# Designing a minibinder against a nucleotidyltransferase

Our target is a nucleotidyltransferase, and our binder is a 92-residue miniprotein. Every structure and binding effect here is a prediction model's informed guess, and none has been measured.

Target sequence: MEAQKDFKELLELFNGHKVEYMIVGAYALAFYGVPRFTADIDIFVHPSPENAKKILSALADFGFSSLSLTIEDFQNPDSVVQLGVPPVRIDIITSITGVTWEDADKGKQEGLYGDVPVHFLGKEQYITNKRATGRKKDLADLESLGEE

Starting binder: RRFERRVRLPGLNTLDKRRDAMLEVVRQILVENGMKDLWDAIMANYLKIIITFDRDGNIRFAMVLPDGTIVEATLIQDPDDPDEYDFEMEIR

Predicted starting complex, target first:
Amino acid sequence: MEAQKDFKELLELFNGHKVEYMIVGAYALAFYGVPRFTADIDIFVHPSPENAKKILSALADFGFSSLSLTIEDFQNPDSVVQLGVPPVRIDIITSITGVTWEDADKGKQEGLYGDVPVHFLGKEQYITNKRATGRKKDLADLESLGEE
Amino acid sequence: RRFERRVRLPGLNTLDKRRDAMLEVVRQILVENGMKDLWDAIMANYLKIIITFDRDGNIRFAMVLPDGTIVEATLIQDPDDPDEYDFEMEIR
Repeated sequence: MEAQKDFKELLELFNGHKVEYMIVGAYALAFYGVPRFTADIDIFVHPSPENAKKILSALADFGFSSLSLTIEDFQNPDSVVQLGVPPVRIDIITSITGVTWEDADKGKQEGLYGDVPVHFLGKEQYITNKRATGRKKDLADLESLGEE
Repeated sequence: RRFERRVRLPGLNTLDKRRDAMLEVVRQILVENGMKDLWDAIMANYLKIIITFDRDGNIRFAMVLPDGTIVEATLIQDPDDPDEYDFEMEIR
């Protein structure tokens, strides 16, 4: 899949700082063979204090060291941190509907974002997340995978 | 420099609407105060914008421009009226 340079750089920093994460959303659907054009990337992170510290370190190296981001921004449930605004955006999220971090971590798959090795939400967990969310677009995504 | 304003922002029922509302309030205050050049610089550097959403309905905006200018803003939702927000912004 074709990579946006700033997303590639951020993911390289996440890897270098050993951030626990996986790609979800449209890029996860594309990984399973249903191509989508998107300028956004959704990243599910382990919402622990230890991982939050790693995320903050990676963001500091990415150029966000002077901002008022805290450990709580990456460990509180139902938190969303958006980097950038349209046409290009990264969403860092601490929860997804219907799937715990533990279950997602057990099922995660290895893949590439451009030439950067990354983690993706597992297919089973992707299906579970989309069924639990249940919006028309989510059900359409499941239909594209041959699921219901 | 510091700005405060109470604003009415109805219908913010998606993250996209909440983000766009924050960006619009920041833009309005900058333009009203003769700082359109700063707004243009913010949007020229849109990949450096951070917007945070919490479970209490609050929205935060943060950015460091290439020249070192820091812009931070918050929209704090009124607990008694979900369409009313207290806006604060600091430029330093």

The binder lays its second strand alongside a target strand, with I49, I51 and F53 making backbone hydrogen bonds to target G84, Q82 and V80. Binder I50 rests against target F64, L67, L69 and L83. On one flank, the binder's first helix and a loop cover target V80 and V85 to V88. On the other, binder R60 forms a salt bridge with target D73.

Each step mutates the best design so far, the incumbent, and is compared with it.

## 1. L47R+E72K

Is this variant predicted to bind worse than the start? No, far better, and it becomes the incumbent.

Binder loop residue L47 lay against target D6 and V88. Arginine keeps the V88 contact and forms a salt bridge with D6, plausibly a better partner for an acid than leucine. On the fourth strand, K72 trades glutamate's hydrogen bonds with target S68 for one to the L67 backbone. Binder Y46 also gains a backbone hydrogen bond to target V85. Either mutation could drive the gain.

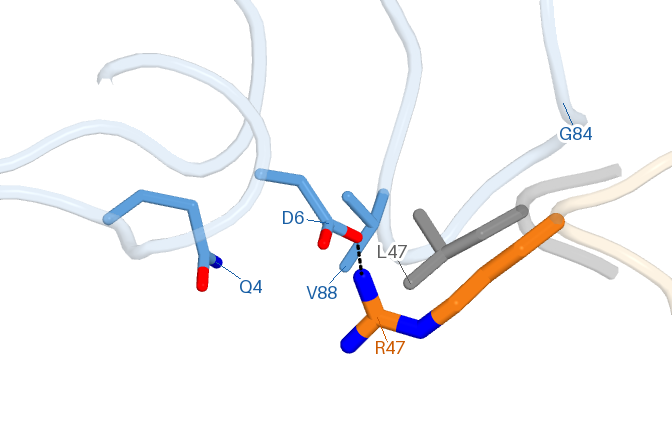
L47R near target D6 and V88, with the old side chain gray, the new one orange and target residues blue. Here and below, any dashes link polar atoms that lie close in one sampled model; a bond that most other predictions lack is treated as absent in the text.

## 2. R47K+K48E

Does this pair gain or lose predicted affinity? Neither, so the incumbent stays.

Lysine preserves the salt bridge to target D6, suggesting that either positive side chain serves. Binder position 48 only grazes target G63 and F64, which may explain why reversing its charge is tolerated.

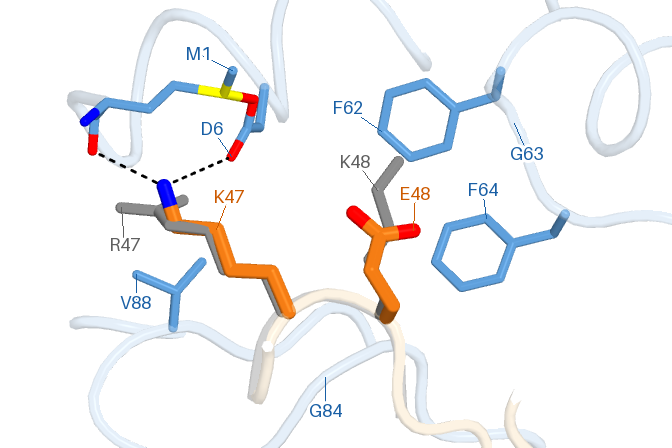
R47K+K48E with target D6, G63, F64 and V88.

## 3. Y46R+V64K

Does Y46R+V64K make the binder less sticky? No, it is modelled as about equally sticky, and we move on without it.

Binder Y46 lay along target V85, P86 and P87, while arginine touches only V85 and loses the backbone bond. Position 64, on the binder's third strand, remains peripheral. The contacts do not explain why the losses cost so little.

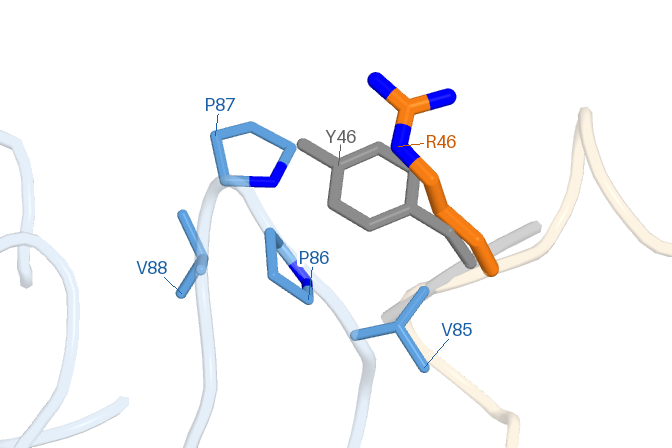
Y46R beside target V85, P86 and P87.

## 4. R47I+R60H

Could R47I+R60H give a tighter hold? No, the predicted hold is far looser.

The incumbent's arginines paired with target D6 and D73. Isoleucine is uncharged and histidine mostly so, making lost charge pairing a reasonable suspect. The model cannot place this variant reliably, so we have no new contacts to read.

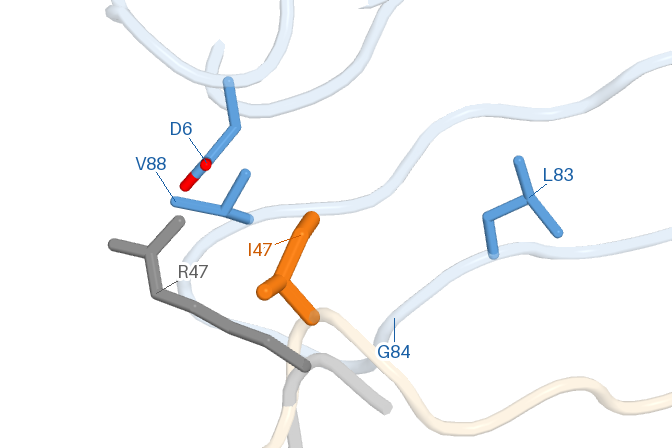
R47I with target D6 and V88.

## 5. T52F+R60F

True or false: T52F+R60F boosts affinity. False; computed affinity falls sharply.

On the binder's second strand, F52 reaches target D73, S79 and V81, where threonine made only glancing contact. But F60 gives up arginine's bonds to target D73 and S68, and binder R55 loses its salt bridge to target D78. A bulky ring beside an acid stripped of its partner may be a poor trade.

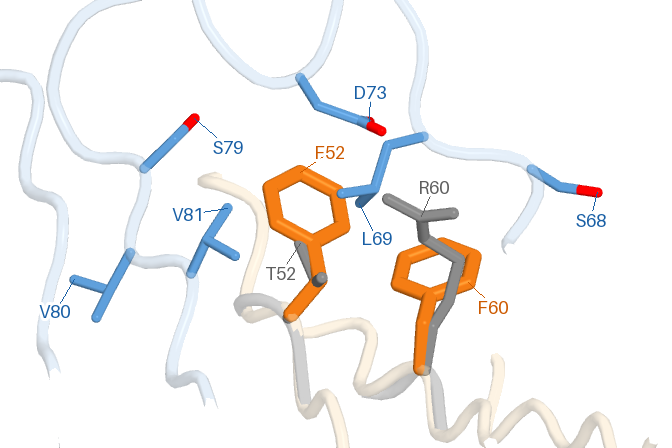
T52F+R60F with target S68, D73, S79 and V81.

## 6. I50P+R55H

Is I50P+R55H worse at binding than the incumbent? Yes, it is predicted to be worse.

Binder I50 touched target F64, L69 and L83, whereas proline reaches only F64 and generally suits strands badly. In the binder's loop, H55 replaces the salt bridge to target D78 with a backbone hydrogen bond. Either change could contribute.

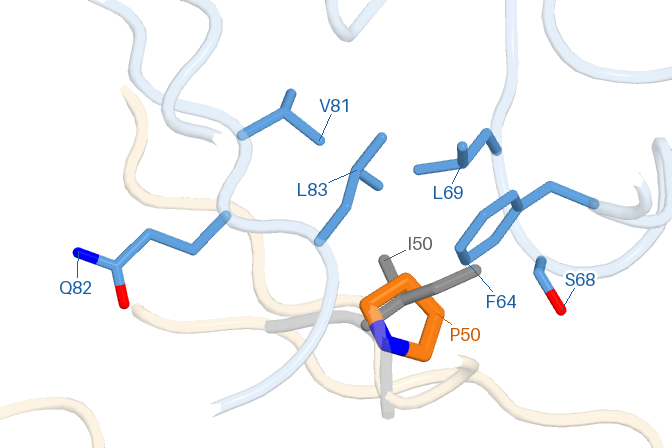
I50P among target F64, L69 and L83.

## 7. I50V+T52I

Do we expect I50V+T52I to gain or lose affinity? It gains in the prediction and becomes the incumbent.

V50 keeps target F64 and L83 and touches L67 in place of L69. I52 now settles against target L69, D73 and V81, which threonine merely brushed. Both new residues are branched, hydrophobic and comfortable in strands, and together they seem to cover this greasy patch better.

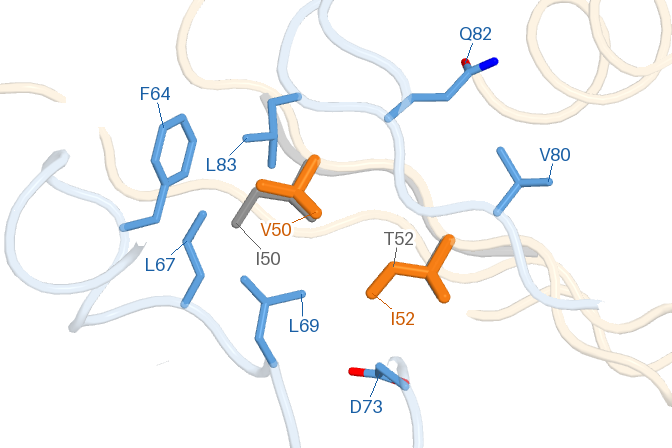
I50V+T52I with target F64, L67, L69, D73 and L83.

## 8. R60K+P82L

With R60K+P82L, does the binder become less sticky? No, predicted stickiness is about the same, and the incumbent stands.

K60 retains the salt bridge to target D73 but drops the hydrogen bond to the S68 backbone, which therefore looks dispensable. Binder loop position 82 makes no lasting target contact with either residue.

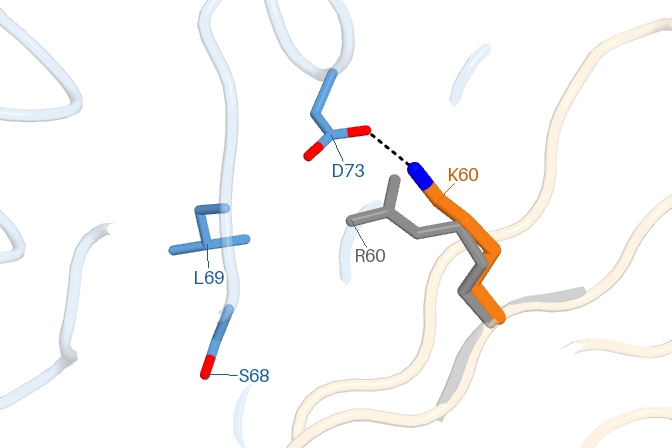
R60K near target S68 and D73.

## 9. I52V+A62F

Could I52V+A62F tighten the hold? No, the modelled hold stays similar, and neither mutation is kept.

The shorter V52 touches target V81 but no longer L69 or D73. On the binder's third strand, F62 leans on target S68, which alanine scarcely reached. The changes may offset each other, or both may matter little.

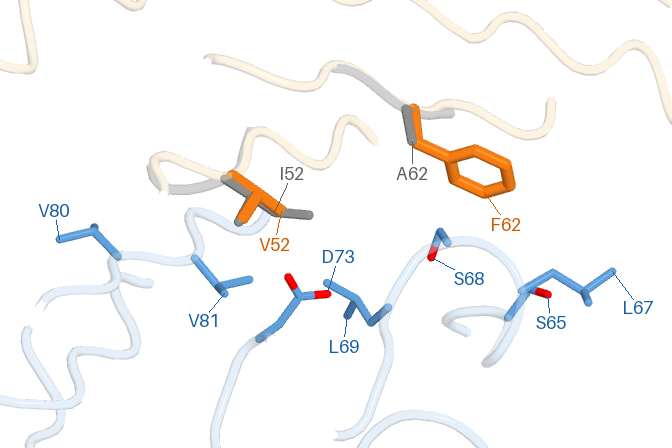
I52V+A62F with target S68, L69, D73 and V81.

## 10. F53N+K72R

True or false: F53N+K72R raises affinity. False; predicted affinity goes down.

Binder F53 rested its ring on target V80 and Q82, and asparagine keeps only the backbone bond to V80. R72 also loses lysine's contact with target S68. Uncovering the hydrophobic V80 is a plausible cost, though the pair prevents a firm assignment.

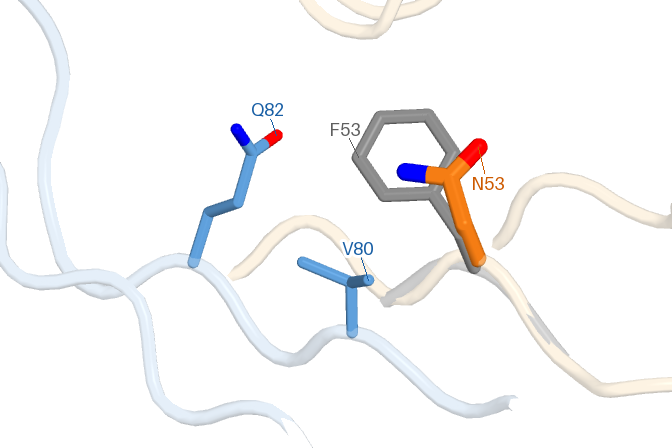
F53N beside target V80 and Q82.

## 11. L15S+F53S

Does L15S+F53S bind worse than the incumbent? Yes, far worse in the model.

Binder L15, on the first helix, and F53 both covered target V80. S15 still touches it and S53 keeps the backbone bond, but small polar side chains bury little hydrophobic surface. Strand pairing alone appears insufficient.

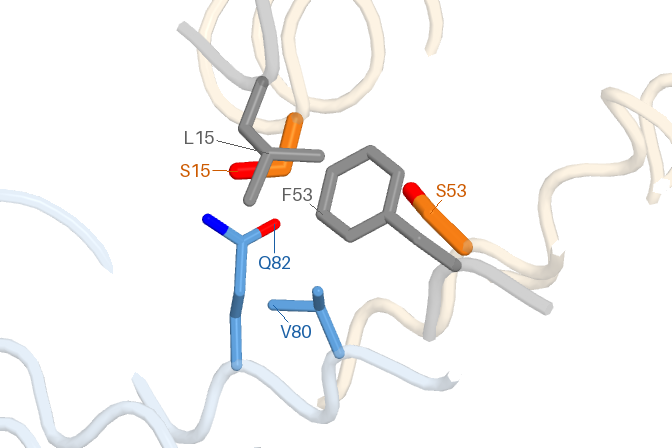
L15S+F53S around target V80 and Q82.

## 12. I51T+R55L

Is affinity gained or lost with I51T+R55L? The prediction says lost.

T51 keeps its backbone bond to target Q82, and L55 touches target D78 as arginine does in this incumbent. The visible losses lie elsewhere: binder Y46 loses its bond to target V85 and its contact with P86, and binder I52 leaves target D73. Perhaps isoleucine at 51 helps seat the strand.

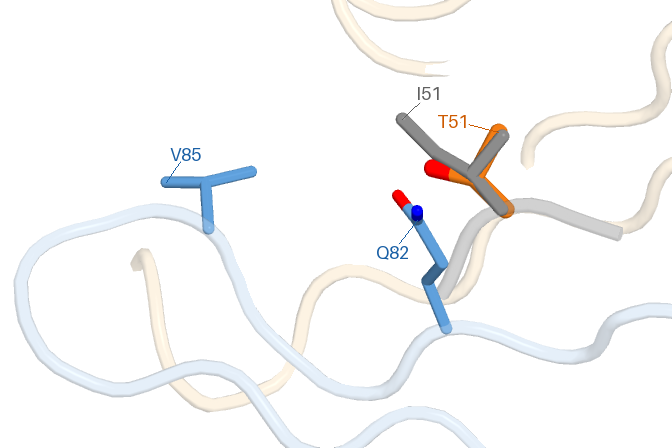
I51T near target Q82 and V85.

## 13. I51F+R55K

Does I51F+R55K leave the binder less sticky? Yes, it is computed to be less sticky.

F51 keeps the bond to target Q82 and adds contact with V85, while K55 stays against target D78. However, binder I49 loses its contact with V85, and Y46 its backbone bond there. The larger ring may crowd its neighbours.

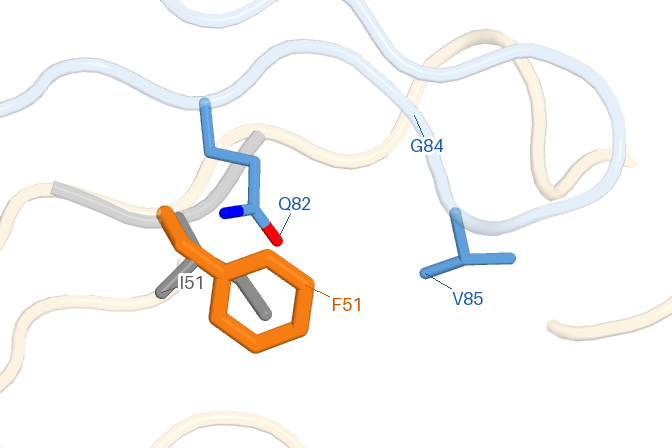
I51F with target Q82, G84 and V85.

## 14. R19E+K48N

Might R19E+K48N hold the target more tightly? No, the predicted hold is similar, so the incumbent remains.

On the binder's first helix, R19 sat near the like-charged target R89. Glutamate forms a salt bridge with R89 and a hydrogen bond to target Q82, while N48 stays marginal. Losses elsewhere, including binder V50's contact with target L83, may cancel the benefit. Binder Y46's backbone bond disappears too, so its loss alone is unlikely to explain the previous two steps.

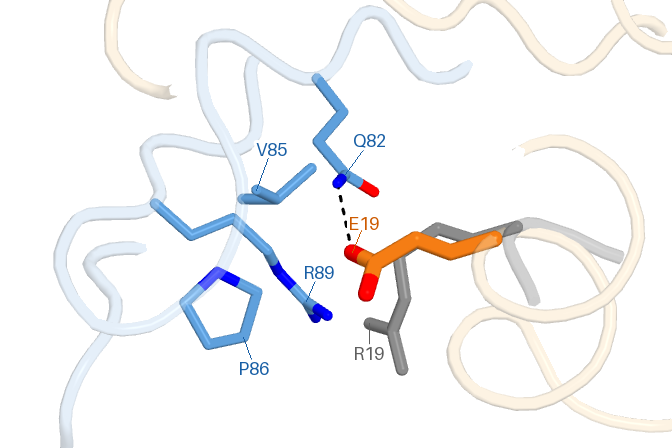
R19E with target Q82, V85 and R89.

## 15. R55K+V64H

True or false: R55K+V64H improves affinity. False; modelled affinity stays level, and we keep the incumbent.

K55 makes a backbone hydrogen bond with target D78, and H64 touches target S65 where valine touched S66 and L67. Since lysine at 55 is tolerated here, I51F becomes the likelier cause of the decline in step 13.

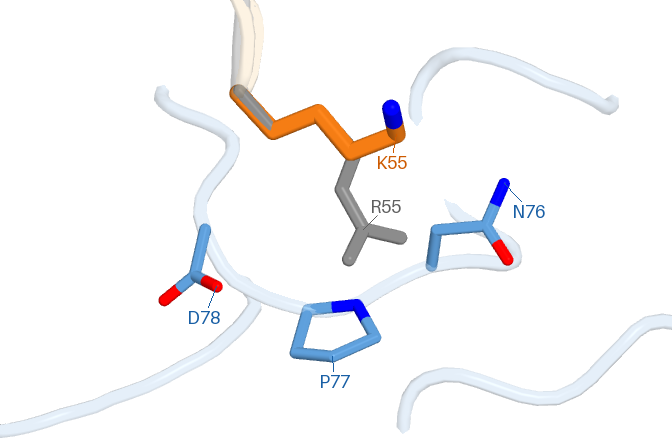
R55K near target P77 and D78.

## 16. R19Y+L23F

Is R19Y+L23F a weaker binder than the incumbent? Yes, by prediction it is weaker.

Y19 contacts target Q82, P86 and R89 and hydrogen-bonds to the G84 backbone. F23, on the same helix, presses on target V85, which leucine only skimmed. Yet binder Y46 loses its bond to V85 and its contacts with P86 and P87. The added rings may displace that loop.

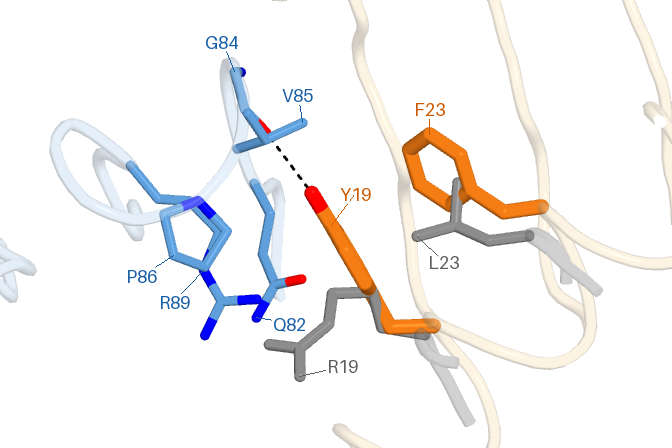
R19Y+L23F with target Q82, G84, V85, P86 and R89.

## 17. R19A+R60N

Does R19A+R60N gain or lose affinity? Neither, in the prediction, and the incumbent is unchanged.

A19 gives up contact with target V85 and P86 but removes the repulsion from R89. N60 loses the bonds to target D73 and S68. Unless relief at 19 compensates, that salt bridge is optional, which shifts suspicion toward R47I in step 4 and toward the bulky rings in step 5.

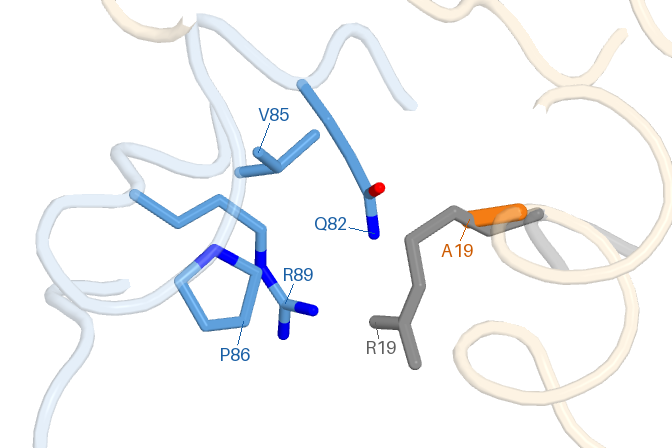
R19A with target Q82, V85, P86 and R89.

## 18. L15A+V64Y

With L15A+V64Y, is the binder less sticky? Yes, it is expected to be less sticky.

A15 no longer reaches target V80, and Y64 loses valine's contacts with target S66 and L67. Because binder position 64 tolerated lysine and histidine, the missing leucine is the stronger suspect.

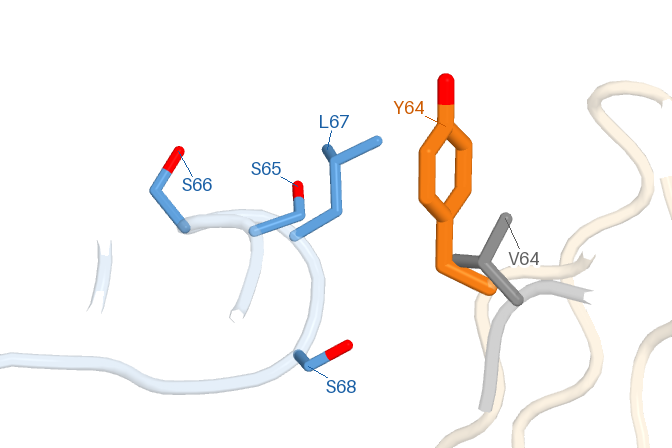
V64Y near target S66 and L67.

## What does this target want?

The best design is the incumbent from step 7, carrying L47R+I50V+T52I+E72K. It is predicted to bind far better than the start, with a confidently modelled interface.

Final binder: RRFERRVRLPGLNTLDKRRDAMLEVVRQILVENGMKDLWDAIMANYRKIVIIFDRDGNIRFAMVLPDGTIVKATLIQDPDDPDEYDFEMEIR

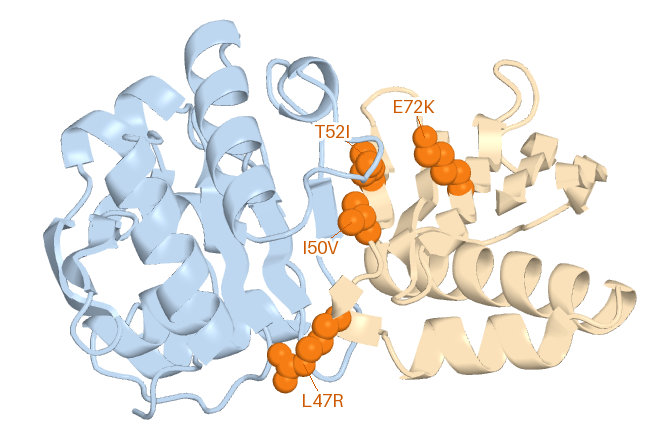
The final complex, with the target pale blue, the binder pale orange and side chains that differ from the start as orange spheres.

Since mutations came in pairs, advice on single positions is inference. The predictions favor a binder strand paired with target V80, Q82 and G84 and lined with hydrophobic side chains: valine at 50 with isoleucine at 52 over the target's F64, L67, L69, V81 and L83 patch, isoleucine at 51, and F53 joining L15 over target V80. They also favor arginine or lysine at binder position 47, facing target D6.

Binder K72 arrived with the large gain and is worth retaining. Position 60 accepts arginine or lysine opposite target D73, though the charge may be optional, and positions 48 and 64 look fairly permissive.

The predictions disfavor small or polar replacements at binder 15 and 53, proline at 50, threonine or phenylalanine at 51, a hydrophobic residue at 47, and paired aromatic rings at 19 and 23 or at 52 and 60.